Mutating a minibinder against an EfeO-type cupredoxin-like domain

The target is an EfeO-type cupredoxin-like domain-containing protein from Pseudomonadota. Its site is a patch of strands and loops, rich in glutamate, with exposed aromatic side chains and an asparagine.

Target sequence: MLMLFLIATDVVAQTPEFEIEIREHLFYPSELRIPAGQKIKLIIRNLDATPEEFESYELNREKVIVGNSQGIVFIGPLKAGEYPFFGEFNPKTAQGKVIVE

Starting minibinder, 92 residues: DDDDADPALFSPDDPDVKIIQKYFRRAHEVKLARGVSHEEFLGHVRQALEELGAGHLLPEFAAIAEEYRGDYAAAKRKVRAAFFRALRRMRQ

Modelled complex:
């Protein structure tokens, strides 16, 4: 009696990826929703010609992103809550928050 | 990278990290409301150092900030990196 052995292929869980664009010194989206309790890969695309610094004290993260380029910032695992971020070079306009739920 | 101060090595729930970030958040709020002078920024740095029990490091931190006088973003970035380097030293 041949026993069919089903080998479960492990799908390597990818770190969830989320994107933020910077254009005209604004973040898009300005409110980003992500799941709690997971490591998150945040891709920040700077579409402006000028540099920007993605910065958040609550996330304990900062990254300078050269104009017309992108940066990657890993965050989490995080508890549910709101985590403001801003652009240090344009802090009055480049504002946003990560909403963890 | 070149500062050897990786904030990702520290949990955002770390009490010392919360102290550091509290005073940087306060300086940021002042900057948005009315601007922040170099001396006022150093006042926040001094308060953070004192709360960390590291007030003796103020001359080192002031020297770093002075190197970037006139460039608040750079001064803040370098001083913040210095805080995380100091935390690593104190915990070794």

All structures here are computed, and computation, not measurement, decides whether a mutation strengthens binding, weakens it or leaves it alone.

At the start, binder helix 2 runs past target Asn60, Glu58, Tyr57, Phe86 and Pro91, while helix 5 faces target Glu55, Glu62 and Glu88. Every mutation is in the binder. Each mutant is built on and compared with the running best, initially the starting design, and only improvements are carried forward.

Mutant 1. What does p.Lys76Arg + p.Phe84Met do in helix 5?

Prediction: It underperforms in silico. Binder Lys76 forms salt bridges with target Glu55 and Glu88 and a hydrogen bond with Tyr57. Arginine adds bridges to target Glu53 and Glu62 but drops that hydrogen bond, while methionine only grazes target Asn60, where the phenylalanine rested. Extra salt bridges do not guarantee a gain.

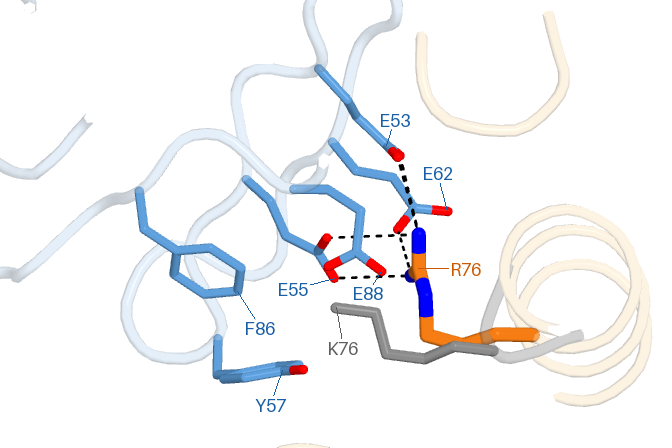
Binder p.Lys76Arg near target Glu53, Glu55, Tyr57, Glu62 and Glu88, with the old side chain gray, the new one orange and target residues blue. Each close-up shows one of several predicted models, with close polar atoms joined by dashes; a bond that most other predictions lack is treated as absent in the text.

Mutant 2. How does p.Lys76Met fare?

Prediction: It is predicted to be damaging, and the binder can no longer be placed reliably. Methionine has roughly lysine's length without its charge, so the ammonium group probably matters among the target's glutamates.

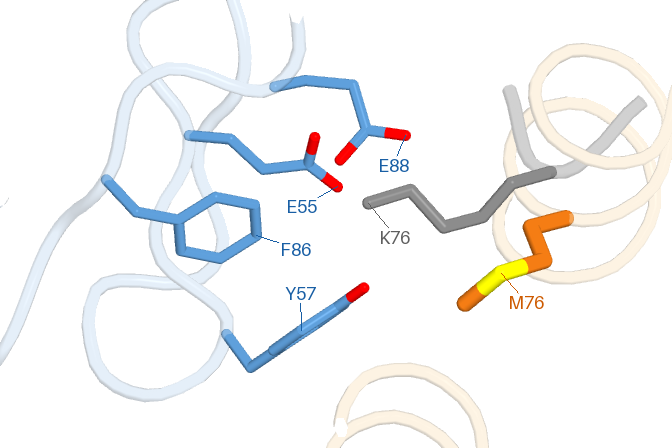
Binder p.Lys76Met with target Glu55, Tyr57, Phe86 and Glu88.

Mutant 3. What follows from p.Ser11Glu + p.Phe84Tyr?

Prediction: A predicted loss. Binder loop position 11 has no lasting target contact in either form. At 84, packing against target Asn60 gives way to a hydrogen bond. That may be a poor exchange, though the added negative charge could also be unwelcome near an acidic site.

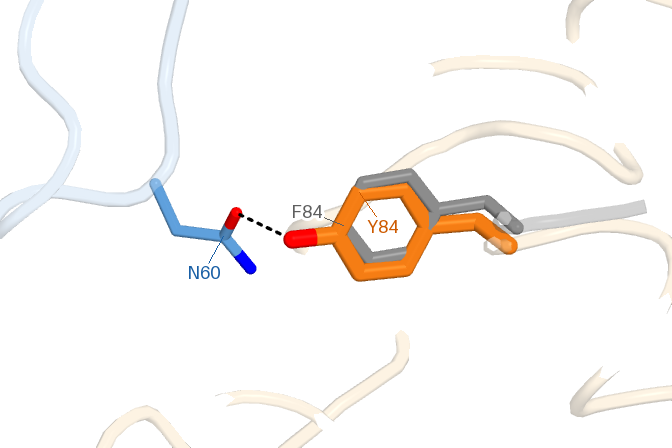
Binder p.Phe84Tyr beside target Asn60.

Mutant 4. How does helix 5 respond to p.Lys76Tyr + p.Arg77Phe?

Prediction: The mutant is predicted to bind more weakly. Binder Tyr76 hydrogen-bonds to target Glu55 and Tyr57 but cannot replace lysine's salt bridges. Binder Phe77 rests on target Glu62, which the arginine only brushed. Removing positive charge opposite acidic strands is the likely cost.

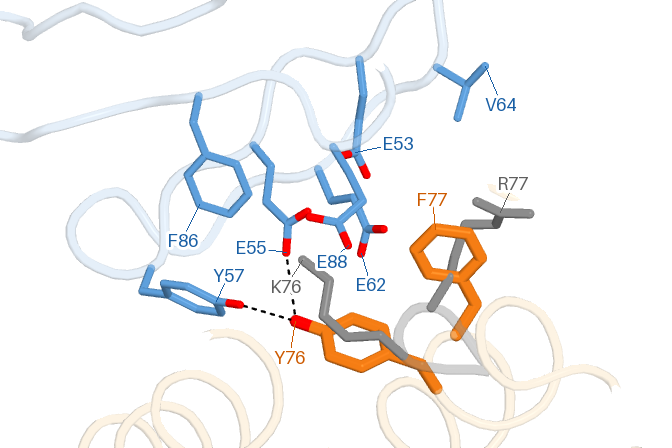
Binder p.Lys76Tyr + p.Arg77Phe with target Glu53, Glu55, Tyr57, Glu62 and Glu88.

Mutant 5. What is the effect of p.His28Lys + p.Glu29Asp in helix 2?

Prediction: A large predicted loss, with no dependable model of the complex. Binder His28 lies against target Tyr57 and Phe86, whereas binder Glu29 has no regular partner. A flexible lysine may substitute poorly for a flat ring among aromatics, but aspartate could also weaken the helix.

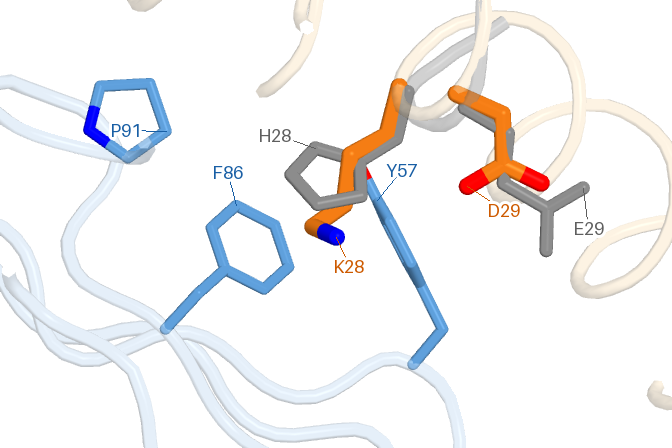
Binder p.His28Lys + p.Glu29Asp with target Tyr57, Phe86 and Pro91.

Mutant 6. What happens with p.Leu32Gly, a turn further along?

Prediction: It is predicted to be severely damaging, and the binder's placement becomes uncertain. Binder Leu32 covers target Pro91 and Lys92. Glycine removes that nonpolar surface and favors helices much less, and either effect could explain the result.

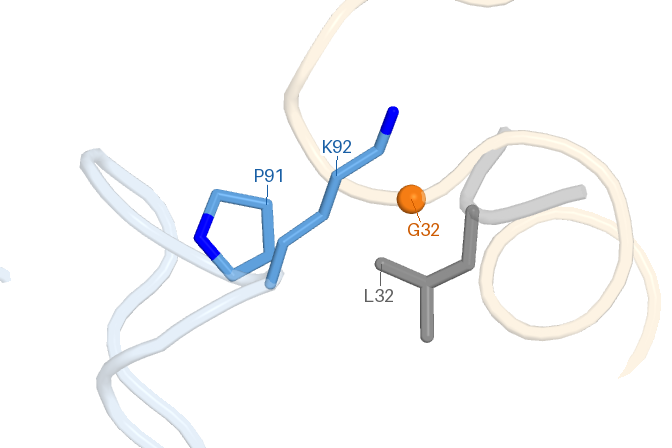
Binder p.Leu32Gly, overlaid on the earlier design's pose, with target Pro91 and Lys92.

Mutant 7. How does p.Pro59Ala + p.Arg80Lys compare?

Prediction: It outperforms the starting design in silico. In helix 5, binder Arg80 hydrogen-bonds to target Asn60 and pairs with Glu62; lysine instead bridges target Glu55 and Glu62. Binder position 59 stays out of the interface, but replacing its proline may steady helix 4. Either mutation could be responsible, and both enter the running best.

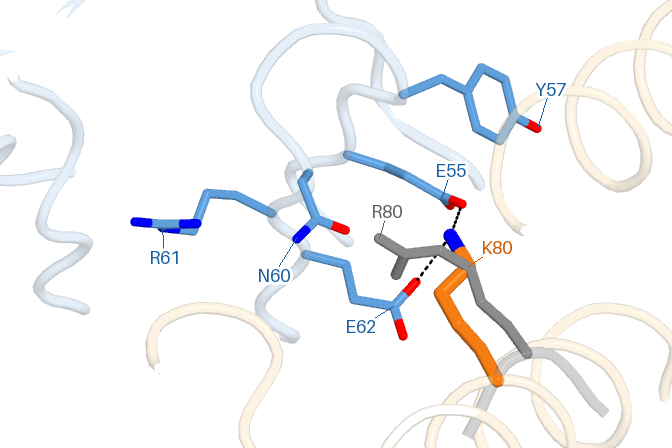
Binder p.Arg80Lys with target Glu55, Asn60 and Glu62.

Mutant 8. What does p.Pro7Tyr do in helix 1?

Prediction: It is predicted to be tolerated, without a gain, so proline stays. Binder Pro7 has a backbone hydrogen bond to target Asn60. Tyrosine instead lies along target Asn60, Arg61 and Glu62 and hydrogen-bonds to Glu62. The new contacts may simply offset what is given up.

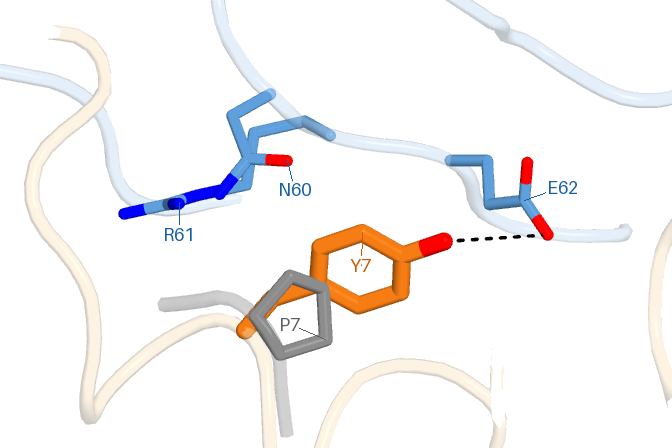
Binder p.Pro7Tyr with target Asn60, Arg61 and Glu62.

Mutant 9. What comes of p.Pro12Gln + p.Lys31Ala?

Prediction: It underperforms badly in silico and yields no trustworthy binding geometry. Binder Pro12 only skims the target around Leu59 but may shape its own loop. Binder Lys31, in helix 2, pairs with target Glu88 in the running best. Lost rigidity, lost charge or both could be responsible.

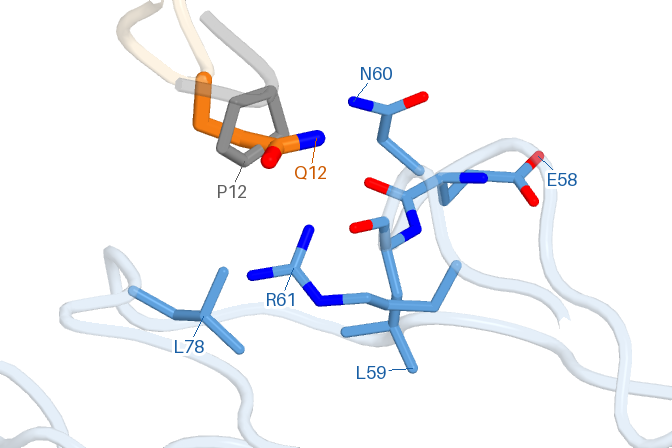
Binder p.Pro12Gln, overlaid on the earlier design's pose, with target Glu58, Leu59, Asn60 and Leu78.

Mutant 10. Where does p.Val17Leu + p.Arg77Ala leave the design?

Prediction: It is predicted to bind far more weakly, with its position on the target unresolved. In the running best, binder Arg77 pairs with target Glu53 and leans on Val64, both probably beyond alanine's reach. In helix 2, binder Val17 touches target Asn60, where leucine might crowd. The two effects cannot be separated.

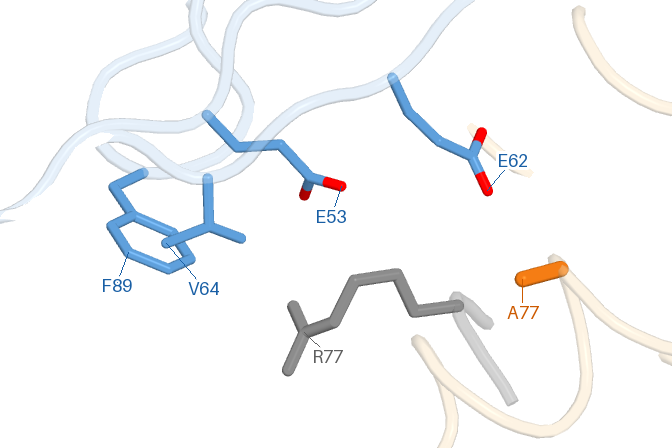
Binder p.Arg77Ala with target Glu53, Glu62, Val64 and Phe89.

Mutant 11. What is the result of p.Pro7Gln?

Prediction: It is predicted to be strongly advantageous and joins the running best. Glutamine keeps the backbone hydrogen bond to target Asn60, packs against that residue and hydrogen-bonds to its side chain and backbone. Nearby, binder Ala8 and Phe10 gain backbone hydrogen bonds to target Arg61 and Asn60 respectively, and binder Pro12 settles onto target Leu59. The benefit may come from this whole segment seating better, more than from the amide itself.

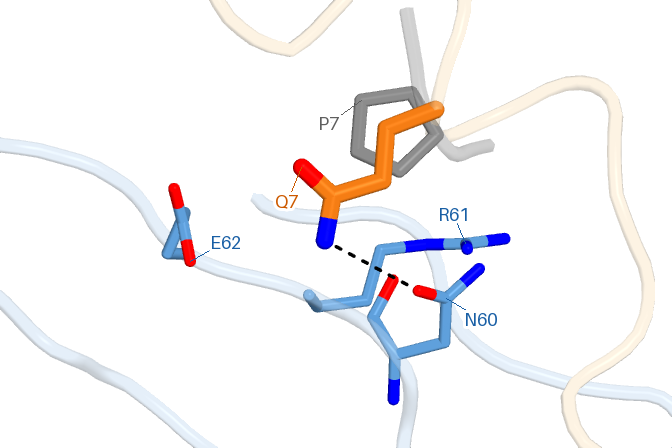
Binder p.Pro7Gln with target Asn60, Arg61 and Glu62.

Mutant 12. How does p.His44Phe in helix 3 fare?

Prediction: Computed binding is about unchanged. Neither side chain makes lasting contact with the target. The backbone hydrogen bond from binder Ala8 to target Arg61 disappears, which suggests that it is dispensable.

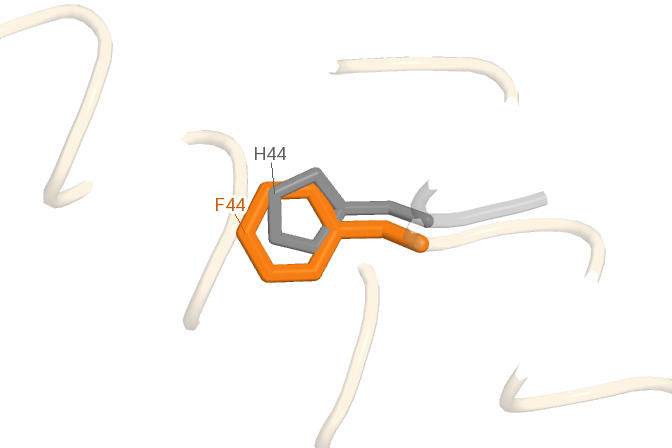
Binder p.His44Phe, with no target residue near enough to draw.

Mutant 13. What does p.Glu67Arg do in helix 4?

Prediction: It performs about equally in silico and is not kept. Binder Phe10 gains a backbone hydrogen bond to target Arg61, but position 67 stays out of contact. Positive charge apparently offers little this far from the target's glutamates.

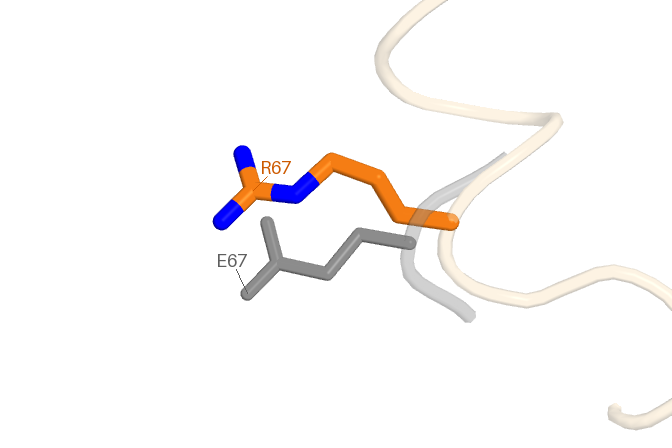
Binder p.Glu67Arg, with no target residue near enough to draw.

Mutant 14. What follows from p.Gln7Pro + p.Val17Thr?

Prediction: A large predicted loss. Proline retains only the backbone hydrogen bond to target Asn60, and binder Ala8 and Pro12 let go of target Arg61 and Leu59. Threonine touches target Asn60 as valine did. Undoing the earlier gain at position 7 is probably explanation enough, although threonine may contribute.

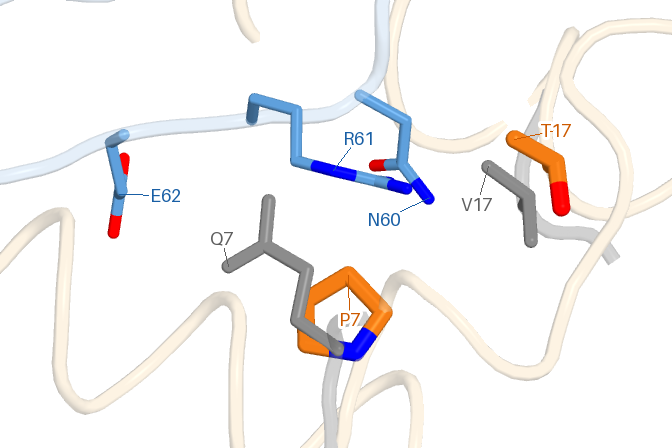
Binder p.Gln7Pro + p.Val17Thr with target Asn60, Arg61 and Glu62.

Mutant 15. How does p.Gln7Leu compare?

Prediction: It is predicted to be tolerated, about level with glutamine, which stays. Leucine keeps the backbone hydrogen bond to target Asn60 and lies against Arg61 and Glu62, so glutamine's side-chain hydrogen bonds appear replaceable. Both residues suit a helix and may seat this segment similarly. The contacts do not explain why tyrosine, touching the same residues, only matched proline.

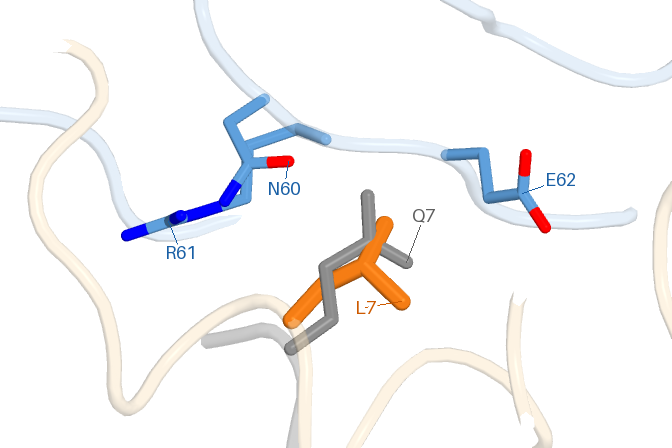
Binder p.Gln7Leu with target Asn60, Arg61 and Glu62.

Mutant 16. How does helix 2 respond to p.Val17Tyr + p.Arg25Val?

Prediction: The mutant is predicted to bind much more weakly. Binder Val25 still touches target Tyr57 but lacks arginine's salt bridge to Glu58. Binder Tyr17 remains against target Asn60, yet the binder moves, and its Gln7, Ala8 and Gln21 lose hydrogen bonds to target Asn60 or Arg61. The bulky ring may force that movement, compounding the lost charge.

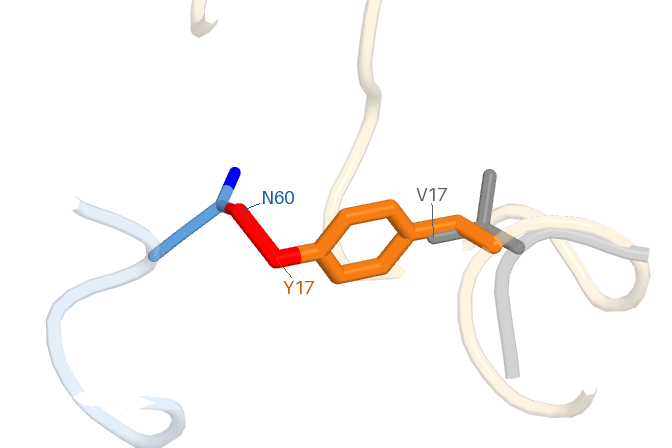
Binder p.Val17Tyr beside target Asn60, with the old binder overlaid on the new pose.

Mutant 17. What is the effect of p.Phe84Thr?

Prediction: It is predicted to be highly damaging. Threonine loses the ring's contact with target Asn60, and binder Gln7 also loses packing and hydrogen bonds there. Phenylalanine seems to support the whole cluster around this asparagine, consistent with the losses in the mutants carrying methionine or tyrosine at 84.

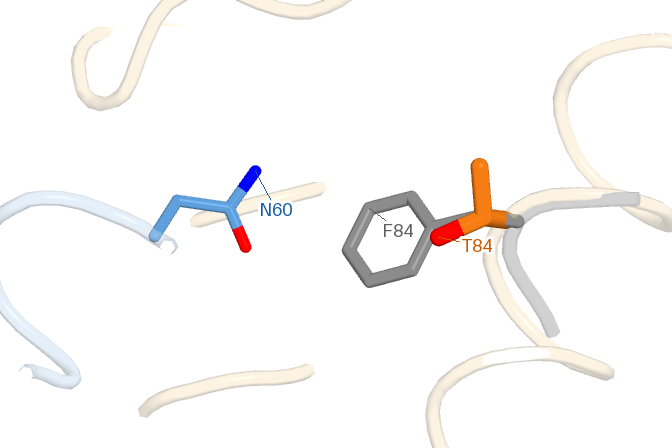
Binder p.Phe84Thr beside target Asn60.

Mutant 18. What happens with p.Arg25Val + p.Lys76Glu?

Prediction: It underperforms in silico. Valine again forfeits the salt bridge to target Glu58. Binder Glu76 keeps a hydrogen bond to target Tyr57 but sits near Glu53, Glu55 and Glu88, which probably repel it. Binder Arg77 also loses its bridge to target Glu53, while binder Lys31 gains one to target Glu88, perhaps compensating in part.

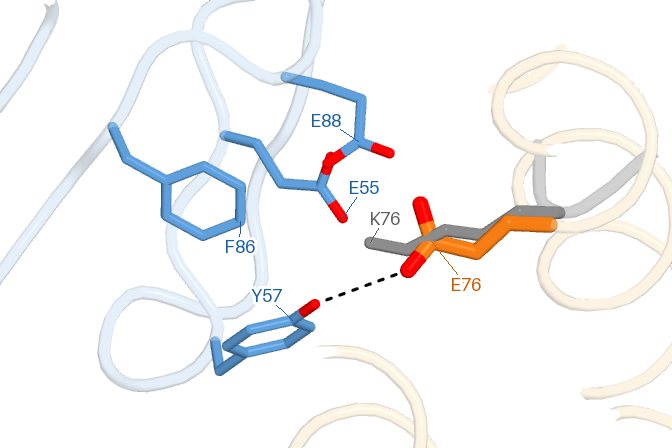
Binder p.Lys76Glu with target Glu55, Tyr57, Phe86 and Glu88.

Mutant 19. What does p.Pro12Phe do in the loop after helix 1?

Prediction: A predicted loss. Phenylalanine keeps proline's contact with target Leu59 and extends to Leu78 and Tyr83. However, binder Phe84 comes off target Asn60, and binder Ala8 loses its hydrogen bond to target Arg61. The wider local contact seems to come at the expense of the fit nearby.

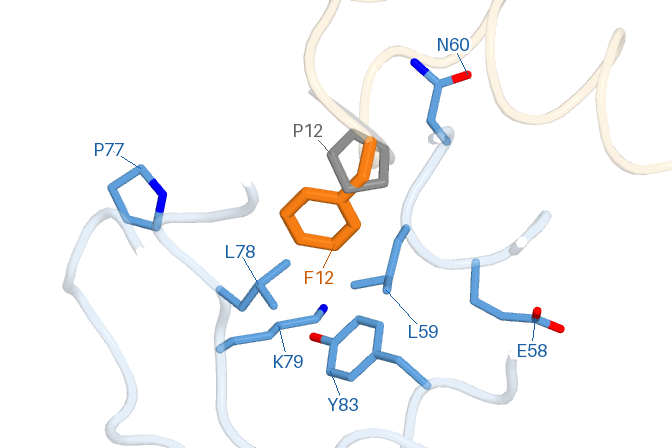
Binder p.Pro12Phe with target Leu59, Leu78 and Tyr83.

The best design overall is mutant 11, which carries p.Pro7Gln + p.Pro59Ala + p.Arg80Lys. It is predicted to bind far more tightly than the starting design, and its interface is modelled with confidence.

Final sequence: DDDDADQALFSPDDPDVKIIQKYFRRAHEVKLARGVSHEEFLGHVRQALEELGAGHLLAEFAAIAEEYRGDYAAAKRKVKAAFFRALRRMRQ

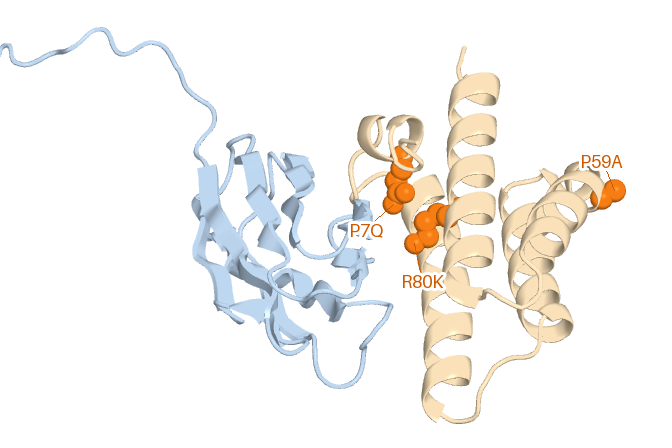
The whole final complex, with the target pale blue, the binder pale orange and side chains that differ from the start as orange spheres.

What does this target want from a binder? The predictions favor a close fit around target Asn60, supplied by binder Gln7, Val17, Gln21, Phe84 and the backbone of Phe10. Position 7 does best with glutamine or leucine, and 84 with phenylalanine. Proline is preferred to phenylalanine at 12. Valine is the cautious choice at 17, although its replacements all come paired with other mutations.

They also favor positive side chains directly opposite the target's glutamates: binder Lys76 at target Glu55 and Glu88, binder Arg77 at target Glu53, binder Lys80 at target Glu55 and Glu62, and binder Arg25 at target Glu58. Of these, only Lys76 is tested alone. Helix 2 adds packing, with nonpolar Leu32 on target Pro91 and, less certainly, the His28 ring against target Tyr57 and Phe86.

The predictions argue against proline at binder position 7, glycine at 32, a neutral or acidic residue at 76 and a small polar one at 84. They give little reason to alter the distant positions 44 and 67, or to add bulk that makes new contacts while disturbing those around target Asn60.